Interviewer: The target is a response regulatory domain-containing protein from Azospirillum, possibly just one domain of it, and the binder is a nanobody.

Target sequence: MINSQHFRILIVEDDALVQLALAETCEAVGYSVTCTHNGHDGLRAFAAAPFDVVVTDLNMPECDGRRMIRELRDKWPRLPIVVVTADPPVGGVRDLKGDAPGVTVLLHKPMHANALLMALRAIFETKDIP

Starting nanobody: QVQLVESGGGLVQAGGSLRLACIASGRTDEIQTMAWFRQAPGKEREFVAAINWKSGSTYYGESVKGRFTISRDNAKNTVYLQMNRLKPEDTAVYFCAASSVTIIDGVHPEDFEFWGQGTQVTVSS

Where do they meet?

Designer: Along the target's Thr104 to His108 strand and the neighbouring helices and loops. Every structure here is predicted, and every statement about binding is inferred from those structures, with nothing measured. The nanobody's CDR3 loop pairs its backbone with that strand, reaching target Val93 and Lys97 on one side and Met118 and Ala119 on the other. Numbering is sequential along each chain, without an antibody scheme.

Interviewer: Binder Ser100 rests against target Lys97. What does serine 100 to glycine do?

Designer: It is expected to reduce affinity, so serine stays. Glycine only grazes Lys97, suggesting that even this small side chain supplies useful packing.

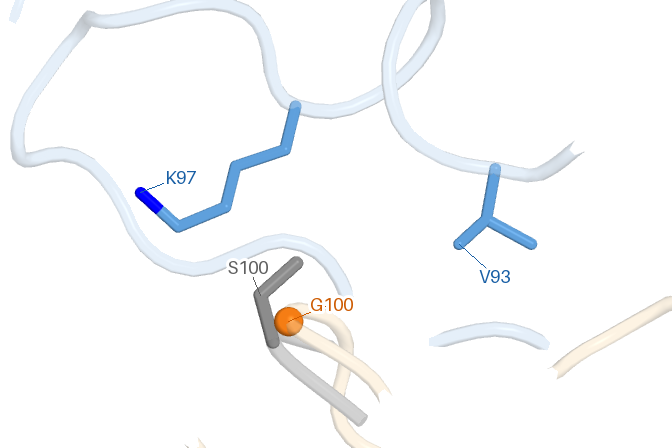
Serine 100 to glycine near target Val93 and Lys97, with the old side chain gray, the new orange and target residues blue. Only one of the repeated predictions is pictured each time, with dashes for its possible hydrogen bonds; only those that persist from model to model count as bonds in the text.

Interviewer: What about threonine 102 to tyrosine, isoleucine 103 to serine and glycine 106 to methionine, all in CDR3?

Designer: Thr102 makes backbone hydrogen bonds with target Thr104 and Leu106 and touches Val105. Ile103 and Gly106 skim target Leu106 and His108, respectively. The mutant is predicted to bind far more weakly. No reliable pose emerges; tyrosine might crowd the strand pairing, but its effect isn't isolated.

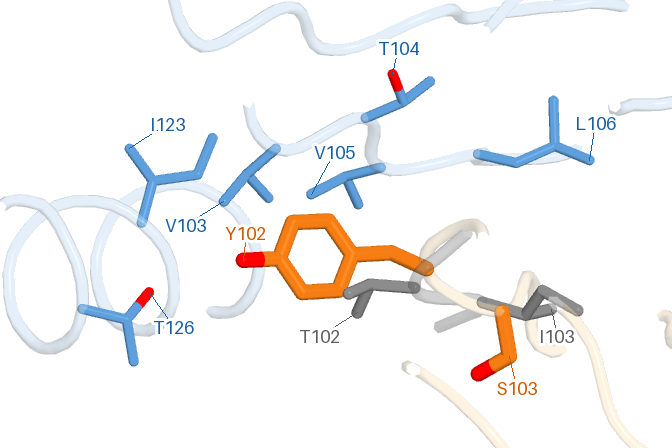
Threonine 102 to tyrosine and isoleucine 103 to serine, overlaid on the earlier pose beside target Val103 through Leu106.

Interviewer: Take tyrosine 59 to glycine, serine 99 to proline, threonine 102 to histidine and aspartate 111 to asparagine.

Designer: Besides the strand-pairing Thr102, this replaces CDR2's Tyr59, which lies on target Met118, and Ser99, which brushes target Val93. Asp111 touches target Leu106 and hydrogen-bonds to target His108. The combination comes out far behind in the prediction. It has no dependable placement, perhaps because several supports change together.

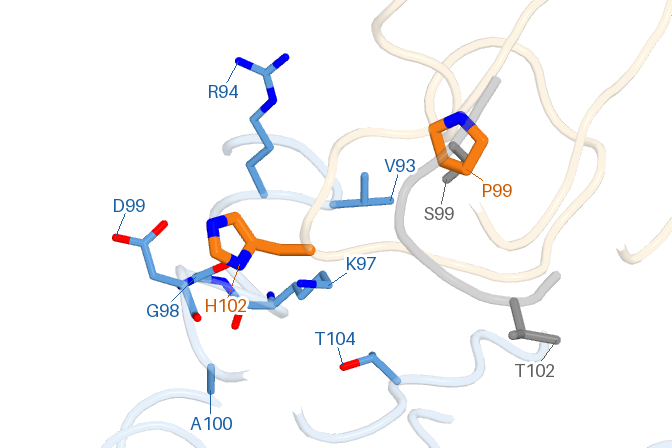
Threonine 102 to histidine and serine 99 to proline, overlaid on the earlier pose near target Val93, Lys97 and Thr104.

Interviewer: And serine 99 to glycine alone, at that light contact with target Val93?

Designer: A large drop in affinity is predicted, with no settled pose. So slight a contact doesn't explain it. Serine may help hold CDR3 in shape, whereas glycine allows more flexibility.

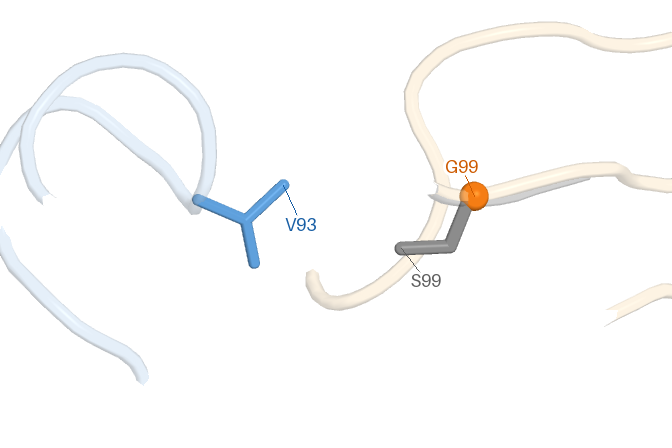
Serine 99 to glycine, overlaid on the earlier pose beside target Val93.

Interviewer: In CDR2, Lys54 just reaches target Thr126. How does lysine 54 to tryptophan fare?

Designer: It is expected to reduce affinity greatly, leaving the starting nanobody as the best design so far. The mutant's placement is uncertain; possibly a rigid, bulky ring fits this edge less well than flexible lysine.

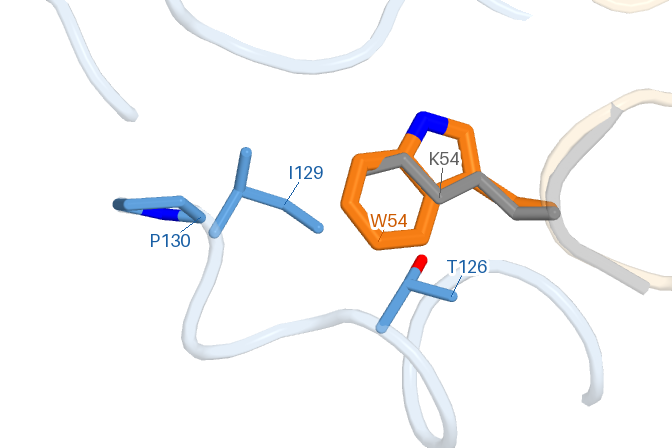
Lysine 54 to tryptophan, overlaid on the earlier pose near target Thr126, Ile129 and Pro130.

Interviewer: Consider glutamine 32 to arginine, serine 57 to threonine, valine 101 to isoleucine and threonine 102 to isoleucine.

Designer: Gln32 in CDR1 and Ser57 in CDR2 have no lasting contacts. Val101 sits against target Val93, Lys97 and Thr104, while Thr102 pairs with the strand. This mutant is predicted to bind more tightly, and all four substitutions carry forward. Ile101 adds target Leu106, and Ile102 adds target Val103 while keeping the backbone bonds. Thr57 grazes target Met118, and Arg32 remains unengaged. Fuller hydrophobic packing around the strand is the likely reason, though no substitution can take sole credit.

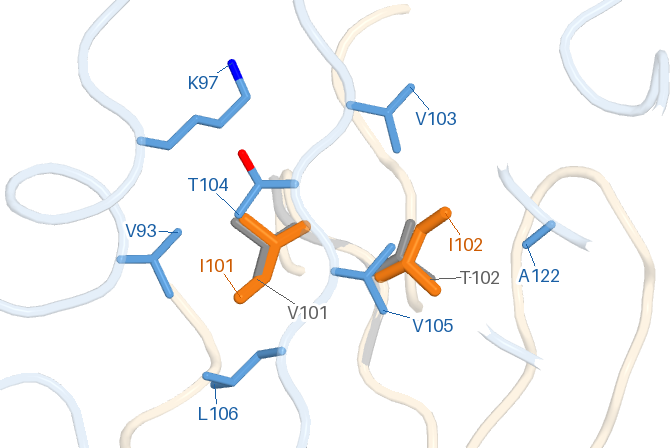
Valine 101 to isoleucine and threonine 102 to isoleucine, with target Val93, Lys97 and Val103 through Leu106.

Interviewer: The binder's His108 touches the target's own His108. What happens with histidine 108 to tyrosine?

Designer: Predicted affinity is essentially unchanged, so it isn't adopted. Tyrosine meets the same target histidine, suggesting that either ring serves.

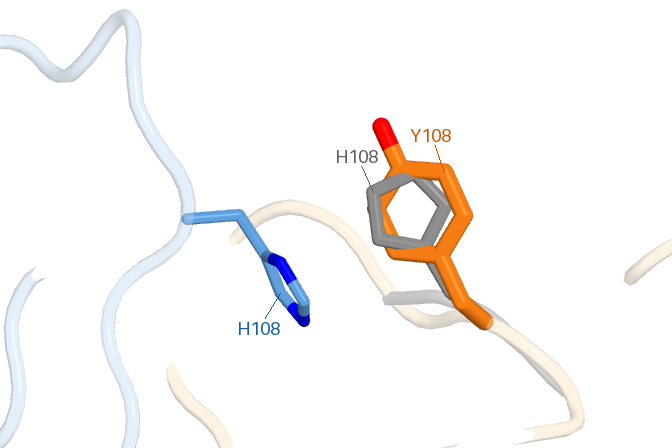
Binder histidine 108 to tyrosine beside target His108.

Interviewer: How about isoleucine 101 to glutamine, isoleucine 104 to tryptophan, aspartate 105 to glutamine and aspartate 111 to tyrosine?

Designer: Ile104 nestles among target Val105, Leu107, Ala115, Met118 and Ala119, while Ile101 covers the target's Val93 side. Asp105 brushes target His108, to which Asp111 hydrogen-bonds. The prediction puts this mutant far behind, without a trustworthy pose. Polar glutamine and oversized tryptophan may both suit the hydrophobic patches poorly.

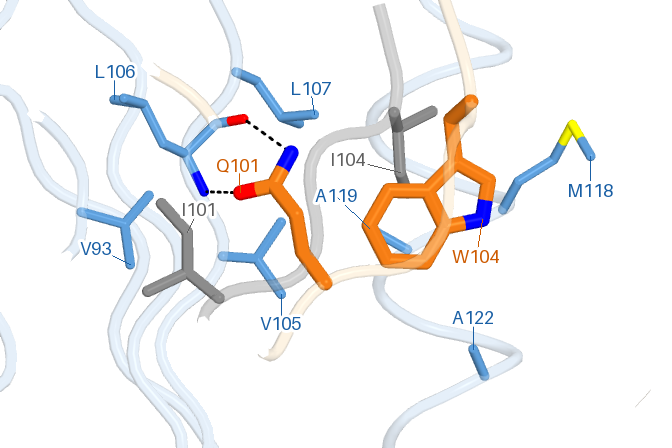
Isoleucine 104 to tryptophan and isoleucine 101 to glutamine, with target Val93, Val105, Leu107 and Met118.

Interviewer: And isoleucine 102 to phenylalanine, isoleucine 103 to tyrosine and histidine 108 to glutamine?

Designer: Ile102 lies against target Val103 and Val105, Ile103 skims target Leu106, and the two histidines touch. Much weaker binding is predicted. No clear pose results, so crowding of the paired strands by the new rings is only a guess.

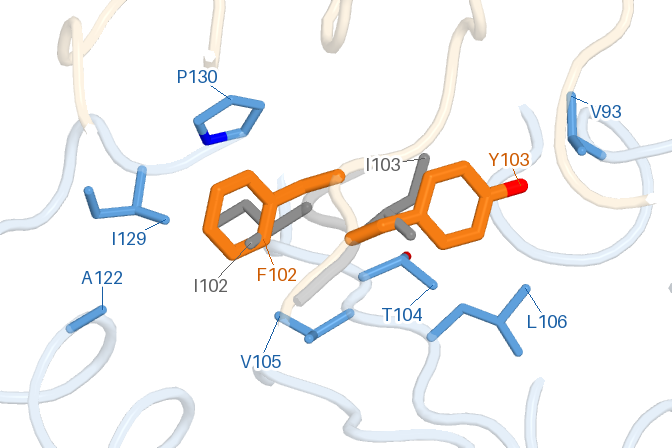
Isoleucine 102 to phenylalanine and isoleucine 103 to tyrosine, with target Thr104, Val105, Leu106 and Ala122.

Interviewer: Binder Asp111 contacts target Leu106 and His108. What does aspartate 111 to glutamate change?

Designer: It comes out about level in the prediction, and aspartate stays. Glutamate keeps the hydrogen bond to target His108 and reaches Pro89, and binder Gly106 gains a backbone hydrogen bond to that histidine. However, binder Glu110 leaves target Pro88, so gains and losses may cancel.

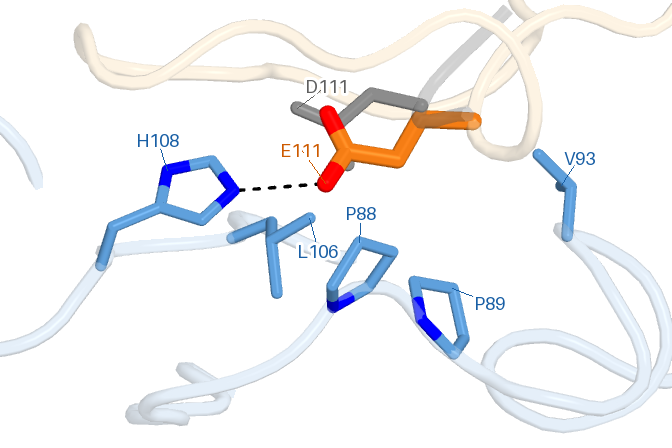
Aspartate 111 to glutamate, with target Pro88, Pro89, Leu106 and His108.

Interviewer: Suppose aspartate 111 to glutamate comes with glutamate 30 to tryptophan, lysine 54 to tyrosine and glutamate 113 to arginine.

Designer: In the best design so far, Glu30 and Glu113 both form salt bridges with target Arg94, Asp111 holds target His108, and Lys54 has no persistent partner. These substitutions are expected to reduce affinity sharply. The complex is unresolved, plausibly because both acids disappear and a positive charge arrives near Arg94.

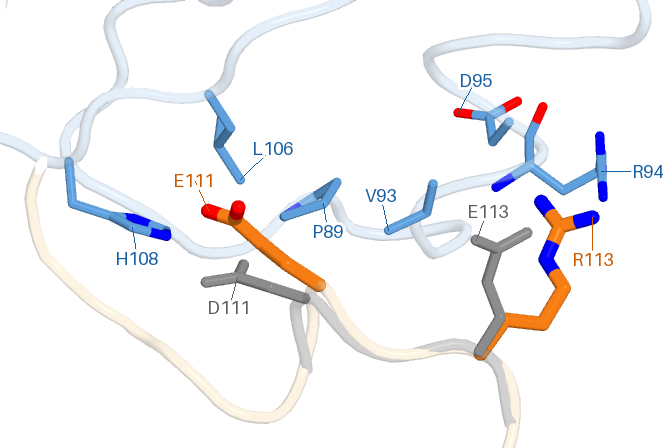
Aspartate 111 to glutamate and glutamate 113 to arginine, overlaid on the earlier pose near target Val93, Arg94 and His108.

Interviewer: What of aspartate 105 to glycine, valine 107 to glutamate and histidine 108 to tyrosine?

Designer: Binder Asp105 and His108 both meet target His108, the aspartate only lightly, and Val107 has no regular contact. This mutant comes out ahead in the prediction and becomes the best design so far. Tyr108 touches target Pro88 as well as His108, Gly105 and Glu107 make no sustained contact, and binder Glu113 loses its salt bridge. Since tyrosine alone was neutral, the benefit probably involves the other substitutions, perhaps through loop shape.

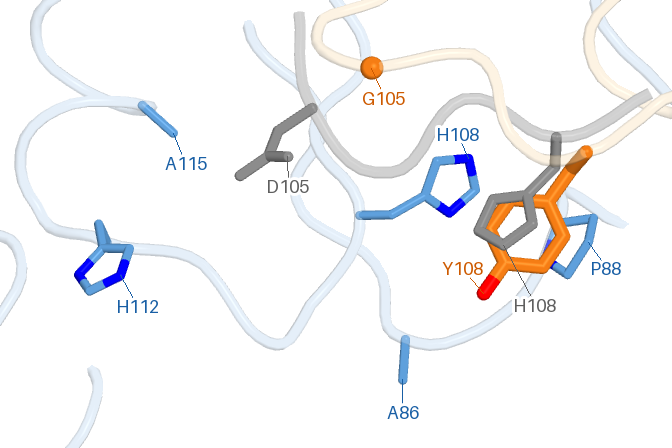
Histidine 108 to tyrosine and aspartate 105 to glycine, with target Pro88, His108 and His112.

Interviewer: How do serine 99 to threonine, isoleucine 102 to methionine and aspartate 111 to phenylalanine do?

Designer: Ser99 still brushes target Val93, Ile102 pairs with the strand, and Asp111 hydrogen-bonds to target His108. The mutant is predicted to bind much more weakly. Thr99 keeps the light contact, and Met102 keeps the pairing while reaching target Ala122. Phe111 lies against target Pro88, Pro89 and Leu106 but loses the hydrogen bond. That loss may outweigh the added packing, though the other substitutions could contribute.

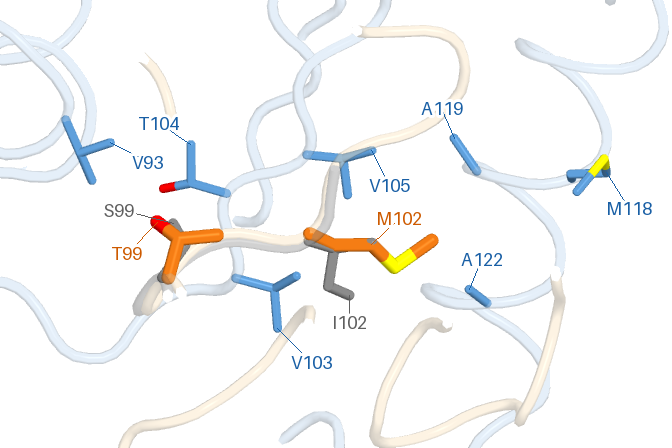
Isoleucine 102 to methionine and serine 99 to threonine, with target Val93, Val105 and Ala122.

Interviewer: Binder Ile102 leans its side chain on target Val105. What about isoleucine 102 to asparagine alone?

Designer: That falls behind in the prediction. Asparagine preserves the pairing and the Val105 contact, and even adds a hydrogen bond to the backbone of target Thr104. The extra bond probably doesn't repay the cost of placing a polar amide against a hydrophobic surface.

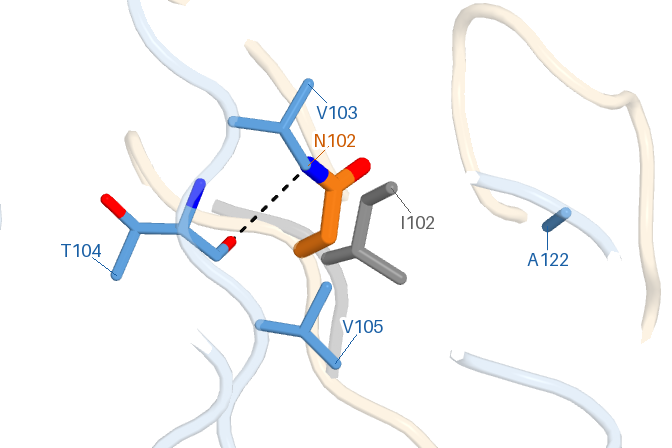
Isoleucine 102 to asparagine, with target Val103, Thr104, Val105 and Ala122.

Interviewer: And threonine 57 to alanine, serine 99 to aspartate and aspartate 111 to leucine?

Designer: Thr57 and Ser99 lightly touch target Met118 and Val93, respectively, and Asp111 bonds to target His108. Predicted affinity falls steeply, and no convincing pose remains. Leucine's side chain cannot make that hydrogen bond, and a charge at 99 may disturb the loop.

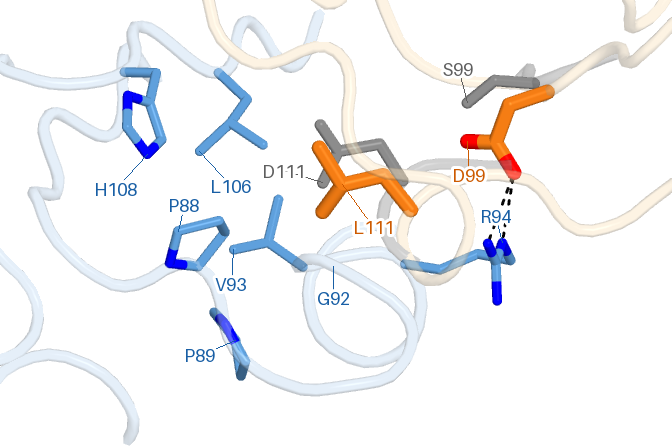
Aspartate 111 to leucine and serine 99 to aspartate, with target Val93, Arg94, Leu106 and His108.

Interviewer: Phe112 in CDR3 has no consistent target contact. What does phenylalanine 112 to tyrosine do?

Designer: It is expected to enhance affinity and is kept. Tyr112 also lacks a steady target partner, and binder Tyr108 loses target Pro88, so the contacts don't explain the gain. The added hydroxyl might stabilize the loop internally.

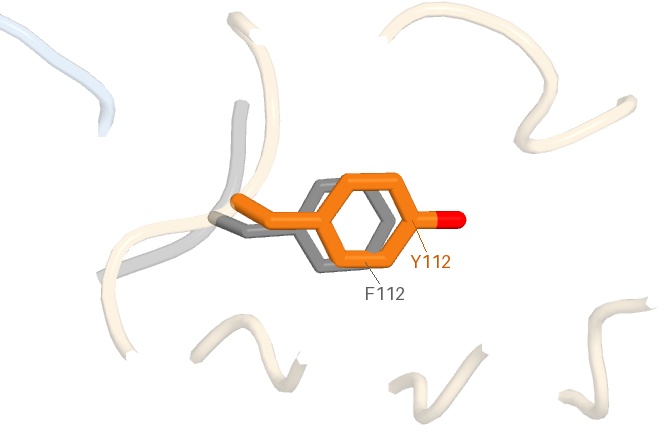
Phenylalanine 112 to tyrosine, with no target residue near enough to be drawn.

Interviewer: Consider lysine 54 to methionine, serine 99 to glycine, isoleucine 101 to serine and aspartate 111 to glutamate.

Designer: Lys54 is unengaged, Ser99 skims target Val93, and Asp111 holds target His108. Ile101 fits among target Val93, Lys97, Thr104 and Leu106. This mutant comes out far behind in the prediction, with no secure placement. Glycine at 99 was already unfavorable alone, and shrinking 101 probably sacrifices packing too.

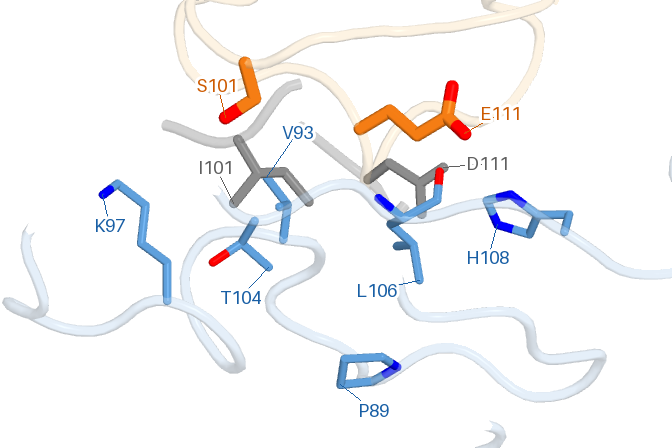
Aspartate 111 to glutamate and isoleucine 101 to serine, with target Val93, Lys97, Leu106 and His108.

Interviewer: What about serine 99 to aspartate by itself, at the fringe of target Val93?

Designer: Far weaker binding is predicted, so serine stays. There is no reliable pose to interpret, but with both glycine and aspartate faring poorly, the loop may depend on serine's small, neutral side chain.

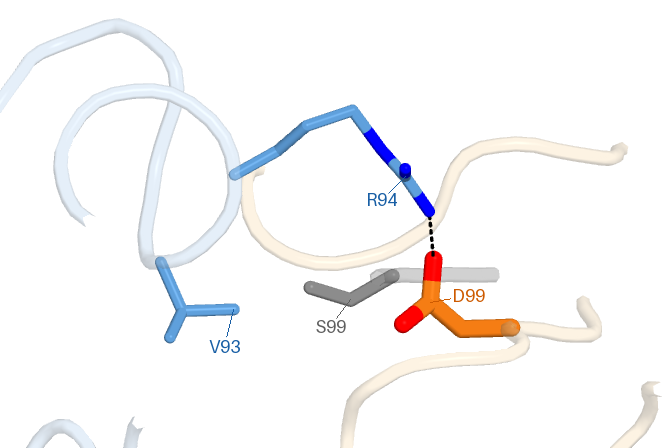
Serine 99 to aspartate, with target Val93 and Arg94.

Interviewer: Which design is best overall?

Designer: The one carrying Arg32, Thr57, Ile101, Ile102, Gly105, Glu107, Tyr108 and Tyr112. It is predicted to bind far more tightly than the start, with a confidently modelled interface.

Its sequence: QVQLVESGGGLVQAGGSLRLACIASGRTDEIRTMAWFRQAPGKEREFVAAINWKSGTTYYGESVKGRFTISRDNAKNTVYLQMNRLKPEDTAVYFCAASSIIIIGGEYPEDYEFWGQGTQVTVSS

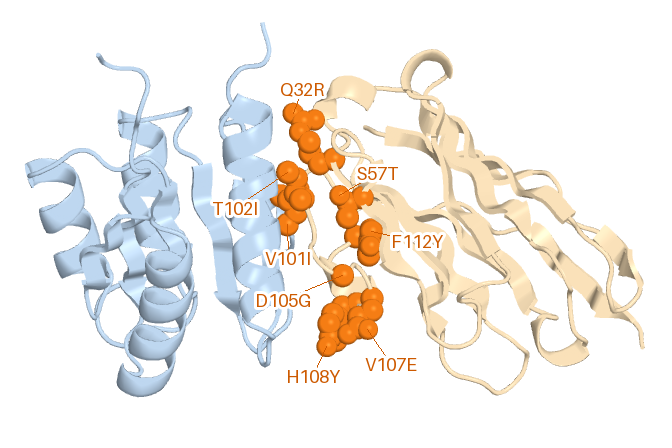
The whole final complex, with the target pale blue, the binder pale orange and side chains that differ from the start as orange spheres.

Interviewer: What does this target want from a binder?

Designer: The predictions favor a CDR3 that pairs its backbone with target Thr104 and Leu106 and surrounds that pairing with aliphatic side chains. Binder Ile101 covers target Val93 and Lys97, Ile102 meets target Val103, Val105 and Ala122, and Ile104 fills the patch by target Leu107 and Met118.

Around that core, they favor an acid at binder position 111 and a ring at 108, both facing target His108. Binder Glu30 bridges to target Arg94, Tyr59 rests on target Met118, and Glu110 on target Pro88. Serines at 99 and 100 and tyrosine at 112 are also preferred, even where direct contact is sparse.

They disfavor glycine or aspartate at 99, glycine at 100, asparagine at 102 and tryptophan at 54. Aromatic residues at 102 through 104 and removal of the acid at 111 also look risky, although that evidence comes only from combined substitutions.